Designing a minibinder against ribosome-binding factor A

The target is ribosome-binding factor A from a Clostridia bacterium, a member of a protein family that helps the small ribosomal subunit mature. Its binding site spans an N-terminal helix, several β-strands, and a C-terminal helix with the tail that follows it.

Target sequence: MPNIDRVNSELQKHISEIIMHELRDPRLCGILTVIEVRTTNDLSYARVHVSYYGDEDKRKAVFDALKSSVNYIRRLLKTRVLLRNIPTLQIVEDTSAEYSVRISKIIDEATKNLKDDENI

Starting sequence of the 90-residue binder: SSFMSRLFERVVDYVRQKDYSRAANLLVENRDYLDRNKGLVREVFEELKGRYRSPSRKRAFDMILEEYMKNEDILENIKLVVLFLKKILQ

At the start, helix 2 of the binder lies against target M20 and H21 and the strand bearing target I31, T33 and I35. Binder helix 4 follows the target's C-terminal helix, while helix 5 bridges the two regions, reaching target Y53 in the sheet and the helical residues Y99, I103 and I107. All structures and binding outcomes described here are computed, and none has been measured in a laboratory. Each candidate is made from, and compared with, the best design so far, called the parent sequence.

Candidate 1 combines R31E in helix 2 with L83T in helix 5, and its predicted affinity is much lower. In the parent, R31 lies against target I35 and hydrogen-bonds to its backbone, while L83 meets target Y53 and I107. The candidate cannot be placed reliably on the target. The charge reversal, the loss of hydrophobic surface, or both could be responsible.

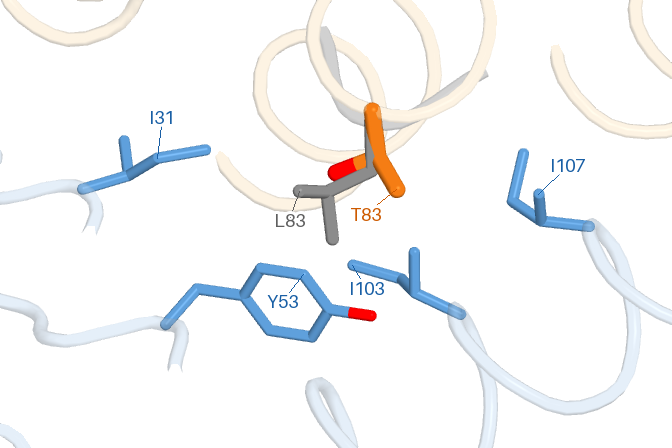
L83T near target I31, Y53, I103 and I107, with the old side chain in gray, the new one in orange and target residues in blue. Dashes in these pictures mark polar contacts in a single prediction; the text counts only contacts that most of the models share.

Candidate 2 carries E76Y in helix 5 and is a better predicted binder. The glutamate touches target Y99 and forms a salt bridge with target R102. Tyrosine keeps a hydrogen bond to that arginine and lies against target Y99, R102 and I103, while binder D73 gains a hydrogen bond to target Y99. The ring probably helps by covering nonpolar surface while still offering a polar group. E76Y enters the parent sequence.

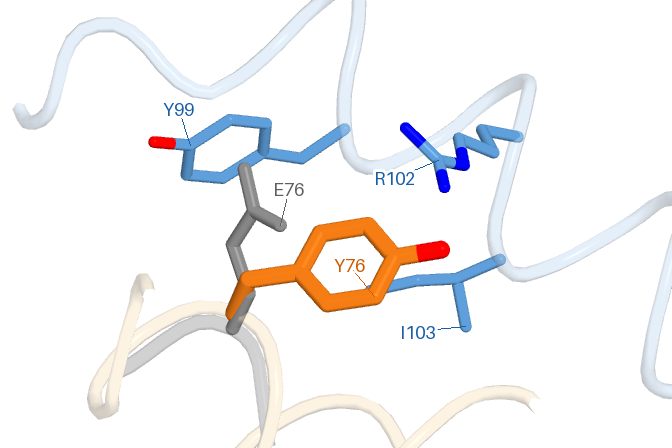
E76Y beside target Y99, R102 and I103.

In candidate 3, the helix 2 change V28Y is expected to reduce affinity sharply. Valine rests on target T33 and I35. Tyrosine keeps these contacts and hydrogen-bonds to the backbone of target I35, but binder R31 loses its own bond to that backbone. The larger ring seems to displace a useful neighbor, so valine stays.

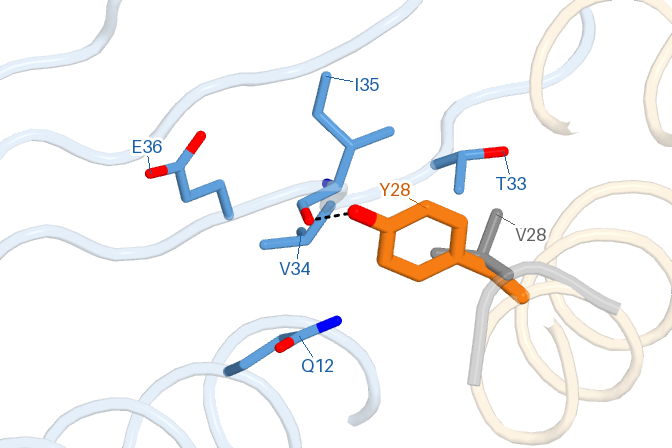
V28Y with target Q12 and the strand from T33 to E36.

Candidate 4 introduces N25Q, also in helix 2, which is predicted to boost binding. Asparagine only grazes the target. Glutamine, one methylene longer, settles against target S16 and T33 and hydrogen-bonds to the backbone of target V34. The added reach apparently lets the same amide group satisfy an exposed part of the strand. The parent sequence now holds N25Q and E76Y.

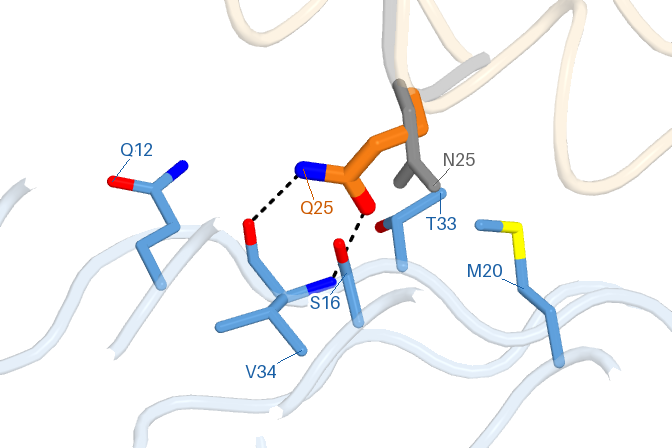
N25Q among target S16, M20, T33 and V34.

Candidate 5 pairs R57A in helix 4 with K79A in helix 5, and predicted affinity is about the same. R57 gives up a salt bridge with target D116 and a hydrogen bond to the target K115 backbone. K79 gives up contact with target I103 and hydrogen bonds to target S96 and S100, though alanine still touches target Y53. Polar bonds from flexible side chains may scarcely repay the cost of ordering them and stripping away water. Neither change is kept.

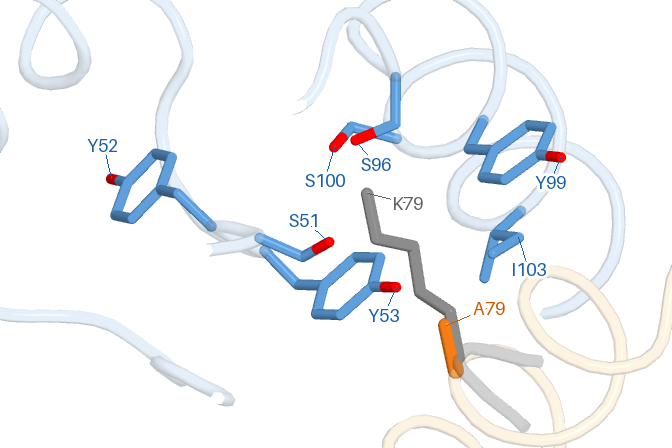
K79A near target Y53, S96, S100 and I103.

With D73N, in the loop before helix 5, candidate 6 is a poorer predicted binder. Aspartate and asparagine both touch target Y99 and hydrogen-bond to it, so the local contacts do not explain the difference. The negative charge may matter, and aspartate is retained.

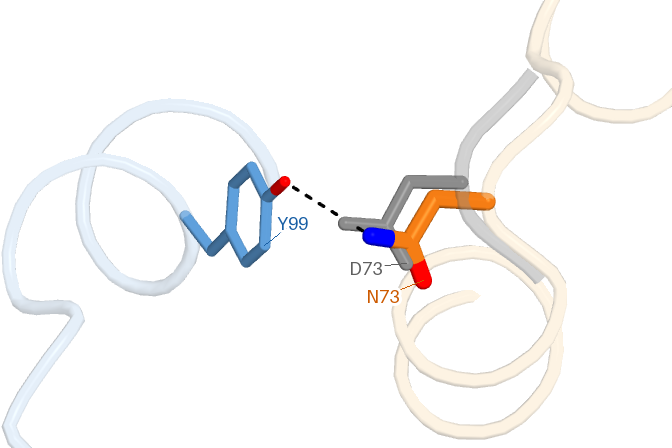
D73N next to target Y99.

The helix 5 change L83F in candidate 7 is predicted to diminish binding. Leucine touches target Y53, whereas phenylalanine also reaches target I31, I103 and I107. In helix 2, however, A24 loses contact with target Y53 and R31 no longer rests against target I35. The ring may gain its contacts by disturbing the fit of that helix.

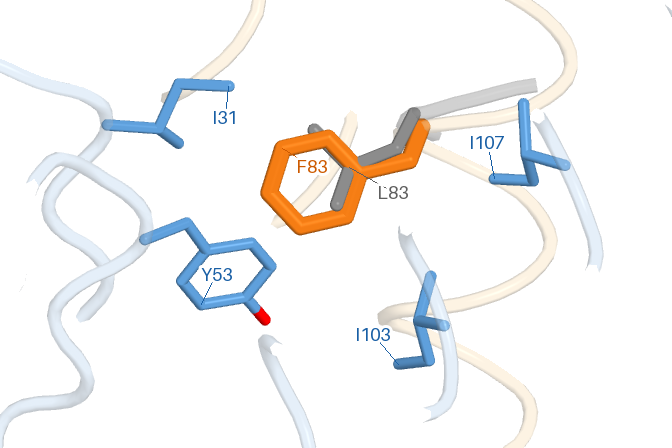
L83F among target I31, Y53, I103 and I107.

Candidate 8 makes the adjacent change F84P, and predicted affinity is far lower. Phenylalanine covers target I107 and T111, but proline reaches only the isoleucine, and binder I64 loses its contact with that residue. Proline also lacks the backbone hydrogen that a helix normally uses, so distortion of helix 5 probably compounds the loss of the ring.

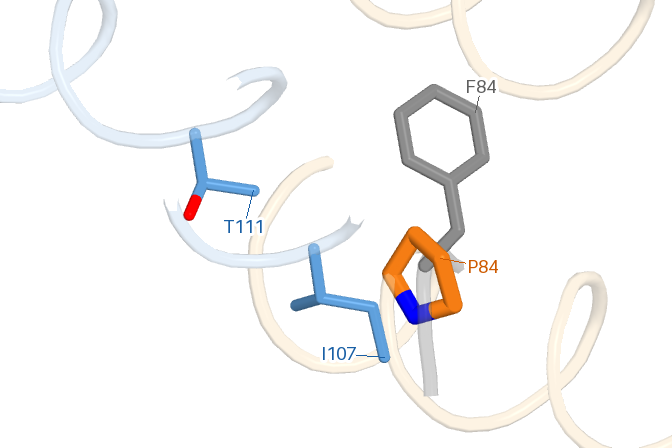
F84P opposite target I107 and T111.

For candidate 9, S56T near the start of helix 4 leaves predicted binding essentially unchanged. Serine hydrogen-bonds to the backbone of target K115, while threonine instead leans on target N113 and L114. One modest interaction appears to replace another, and the parent keeps serine.

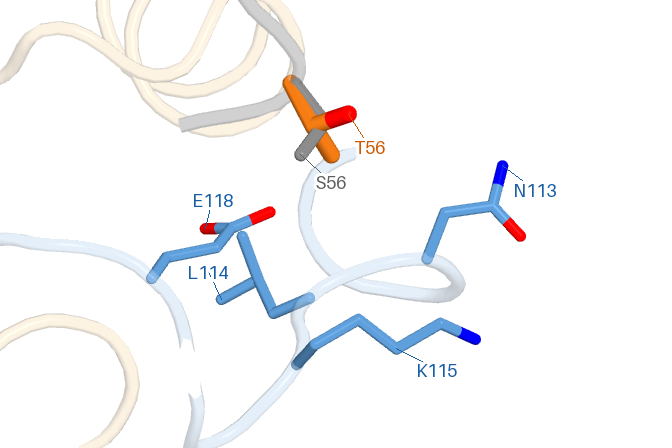
S56T alongside target N113, L114 and K115.

Candidate 10 joins I64F in helix 4 to N71F in the following loop, a pair expected to reduce affinity. Isoleucine fits against target I107 and A110, but F64 finds no lasting contact. N71 only brushes target R102, and F71 gains contact with target Y99. The loss between the helices may outweigh the gain in the loop, although the two effects cannot be separated.

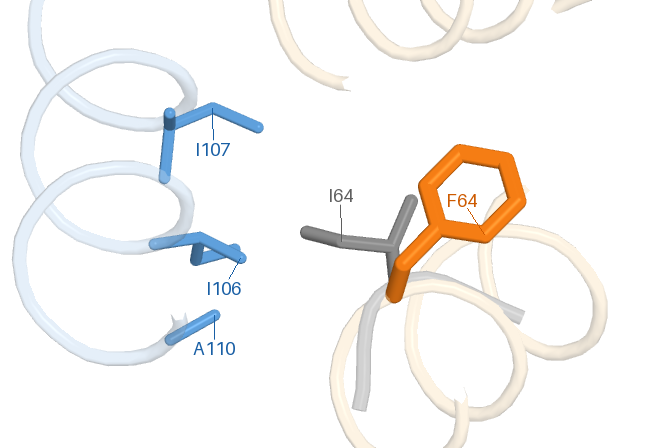
I64F with target I106, I107 and A110.

Candidate 11, with the loop change R53G, is about as good a predicted binder as the parent. R53 hydrogen-bonds to target D117 through its own backbone, and glycine makes no persistent contact. This link to the target's tail seems to contribute little. The change is not adopted.

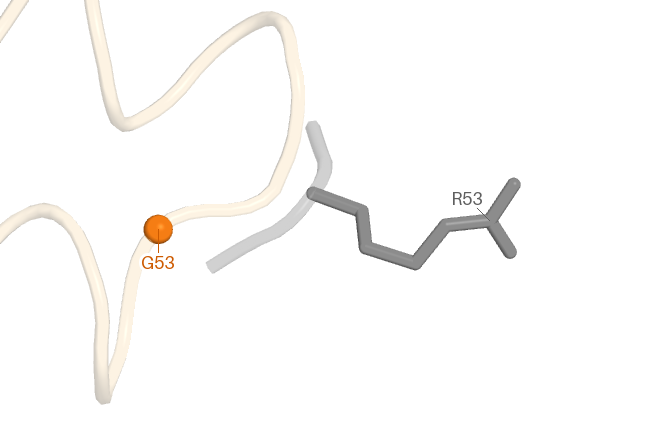
R53G, with the old binder superimposed on the new pose and no target residue near enough to draw.

In candidate 12, A24D in helix 2 is predicted to diminish binding greatly. Alanine sits against target Y53. Aspartate instead touches and hydrogen-bonds to target T33, while binder R31 loses its packing with target I35 and its salt bridge to target E36. A new hydrogen bond is probably poor compensation for placing a larger, charged group in a close-fitting spot.

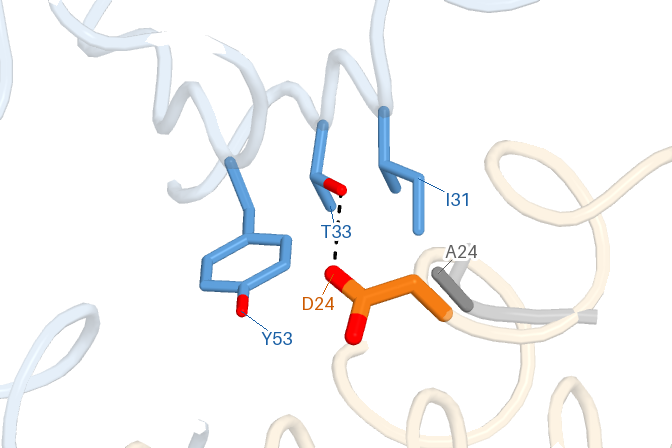
A24D near target I31, T33 and Y53.

Candidate 13 restores the original glutamate through Y76E, and its predicted affinity is lower. Glutamate still touches target Y99 and I103 but lacks the tyrosine's packing and hydrogen bond with target R102. A salt bridge gained between binder K87 and target D108 does not make up the difference. This agrees with candidate 2 and suggests that the ring suits this surface better than a complementary charge does.

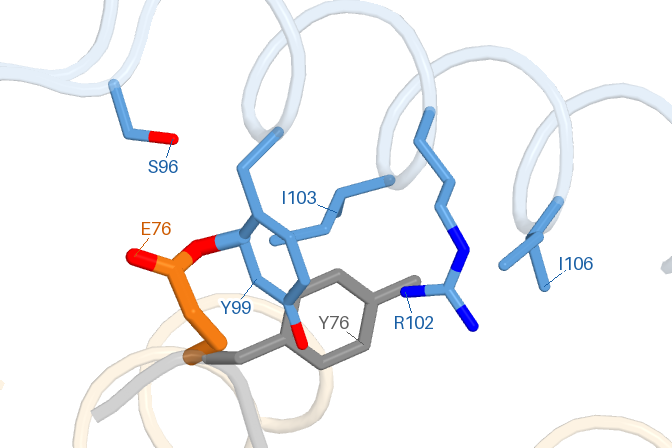
Y76E beside target Y99, R102 and I103.

Candidate 14 carries A24R and is a much poorer predicted binder. Arginine trades alanine's contact with target Y53 for contact with target T33 and a hydrogen bond to target S51. Meanwhile, binder Q25 loses contact with target T33, and binder K79 and V82 both come away from target Y53. Since either charge fares badly at position 24, the likely requirement is a small, uncharged side chain.

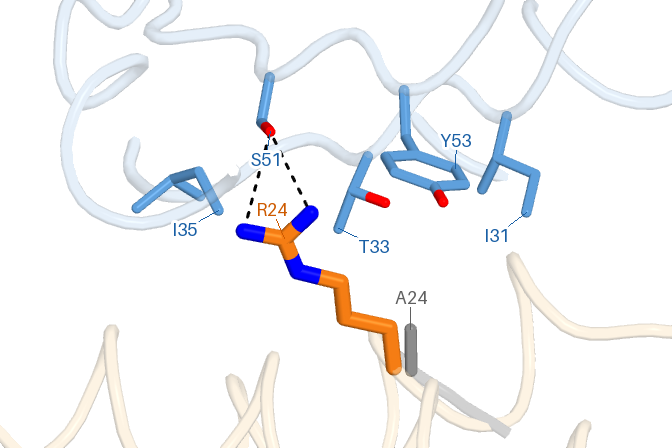
A24R near target T33, S51 and Y53.

The loop change R53Q and the helix 5 change L83E, combined in candidate 15, are expected to reduce affinity substantially. Q53 loses the backbone hydrogen bond to target D117. E83 hydrogen-bonds to target Y53, which leucine simply touches, but brings a carboxylate against target I103 and I107. The binder shifts, breaking contacts between helix 2 and target M20 and I31. Because position 53 tolerates glycine, charge in this hydrophobic patch is the likelier cause.

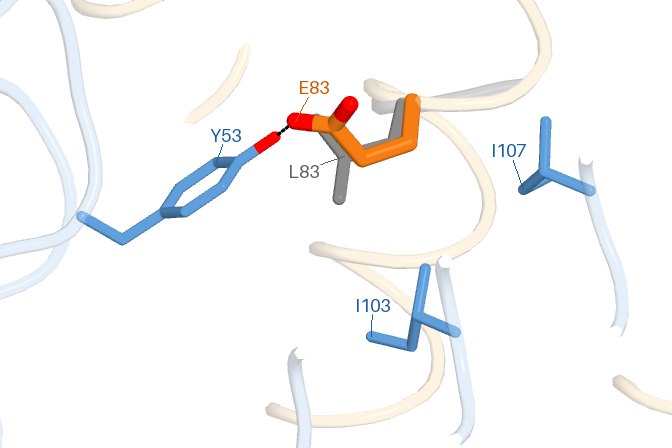
L83E with target Y53, I103 and I107, the old binder overlaid on the new pose.

Candidate 16 has two changes in helix 5, I78L and F84Q, and predicted affinity is much lower. Position 78 goes from a glancing contact with target Y53 to none that lasts. Glutamine only skims target I107 and T111, which F84 covers, and binder I88 loses contact with target L114. Loss of the ring is a plausible cause, as in candidate 8, though I78L could also affect the binder's own packing.

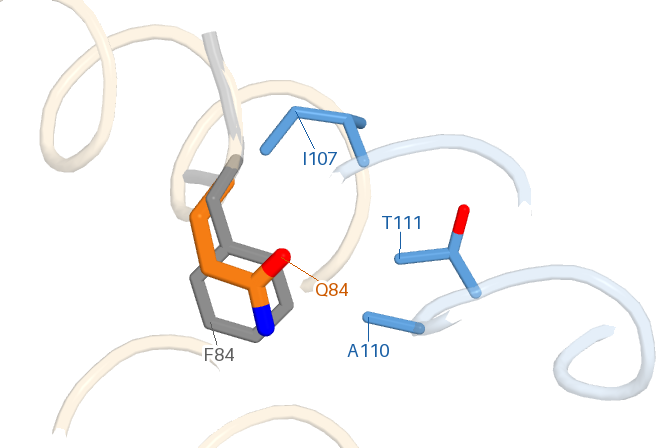
F84Q opposite target I107, A110 and T111.

A60I in helix 4 makes candidate 17 a poorer predicted binder. Alanine meets target A110, and isoleucine extends to target T111 and L114 as well. Further along the helix, however, M63 loses contact with target E109, and I64 with target I107 and A110. The branched side chain probably props apart helices that alanine allows to lie close together.

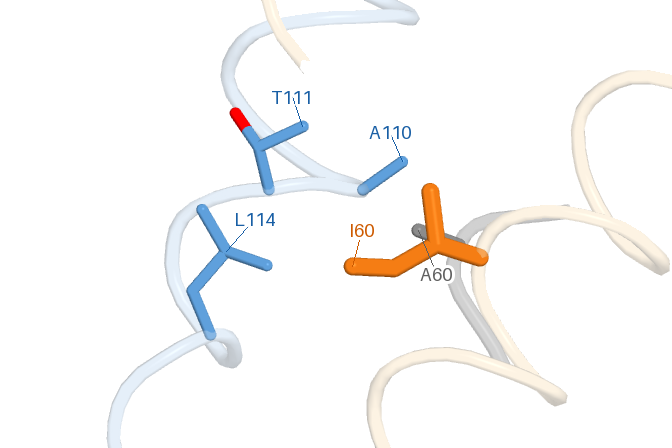
A60I facing target A110, T111 and L114.

Candidate 18 combines K79Y and K87R in helix 5, which together are expected to enhance affinity. Y79 gives up the lysine's contacts with target S96, S100 and I103, lies among target I31, S51, Y53 and Y99, and hydrogen-bonds to target T33 and S51. R87 keeps its predecessor's contacts with target I107 and T111, adding a hydrogen bond to that threonine and a salt bridge to target D108. The ring appears to fill space between sheet and helix, and arginine's broad charged group can engage neighboring partners at once. Neither change can be credited alone, and both enter the parent sequence.

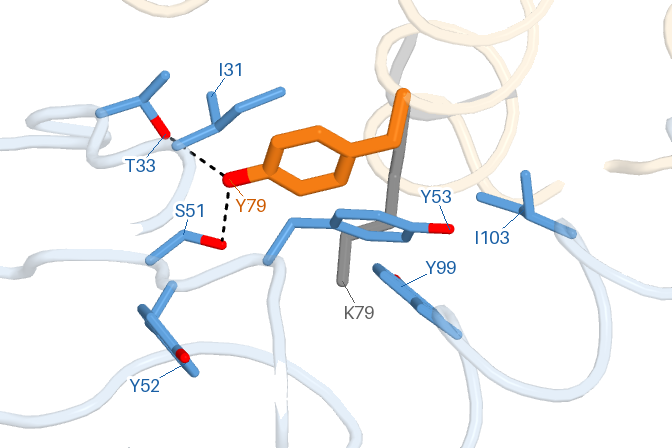
K79Y among target I31, T33, S51, Y53 and Y99.

For candidate 19, with R31K in helix 2 and F84M in helix 5, predicted affinity is lower. Lysine keeps the positive charge but loses arginine's hydrogen bond to the target I35 backbone and its salt bridge with target E36. Methionine is hydrophobic, yet it makes only faint contact with target I107, where phenylalanine rests. Side-chain shape may matter at either position, and the parent sequence stands.

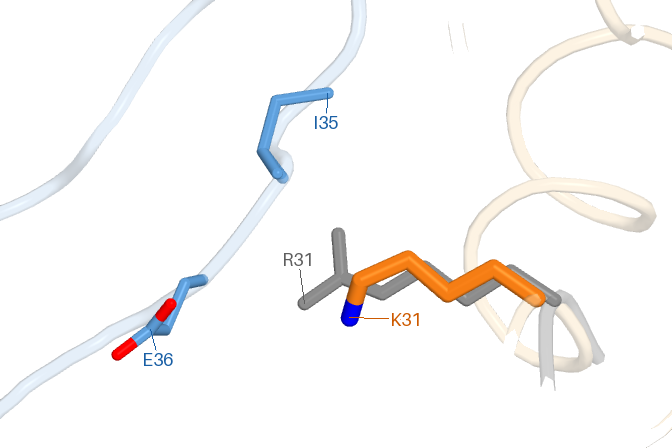
R31K next to target I35 and E36.

The best design overall is candidate 18, which carries N25Q, E76Y, K79Y and K87R. Its predicted affinity is much higher than that of the starting design, and its interface is modelled with confidence.

Final sequence: SSFMSRLFERVVDYVRQKDYSRAAQLLVENRDYLDRNKGLVREVFEELKGRYRSPSRKRAFDMILEEYMKNEDILYNIYLVVLFLKRILQ

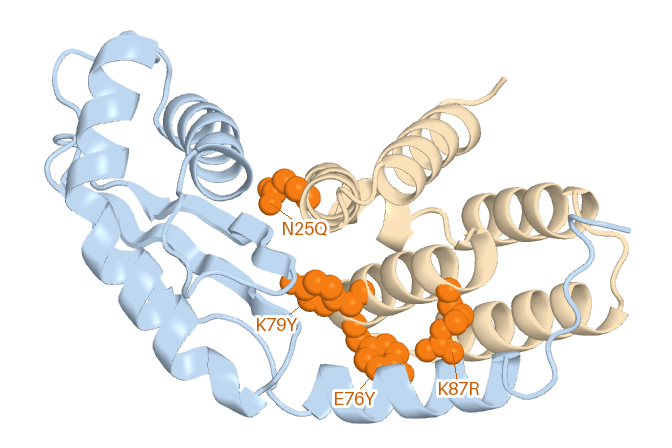
The final complex, with the target in pale blue, the binder in pale orange and the side chains that differ from the start as orange spheres.

The predictions favor a binder that holds both the target's sheet and its C-terminal helix. Along the strand, they favor polar side chains able to reach the backbone, with binder Q25 bonding to target V34 and binder R31 to target I35. Around target Y53, Y99 and R102, they favor rings that can also hydrogen-bond, namely binder Y76 and, at least in combination with R87 near target D108, binder Y79. The patch around target I103 and I107 appears best served by the hydrophobic binder residues I64, L83 and F84. Binder positions 53, 56 and 57, facing the target's tail, seem tolerant of change.

The predictions also favor keeping binder A24, V28 and A60 small, since larger residues there gain contacts at their neighbors' expense. They argue against charge at binder positions 24 and 83, extra bulk at 83 and possibly 64, replacing D73 with its neutral amide, and proline at position 84 of helix 5.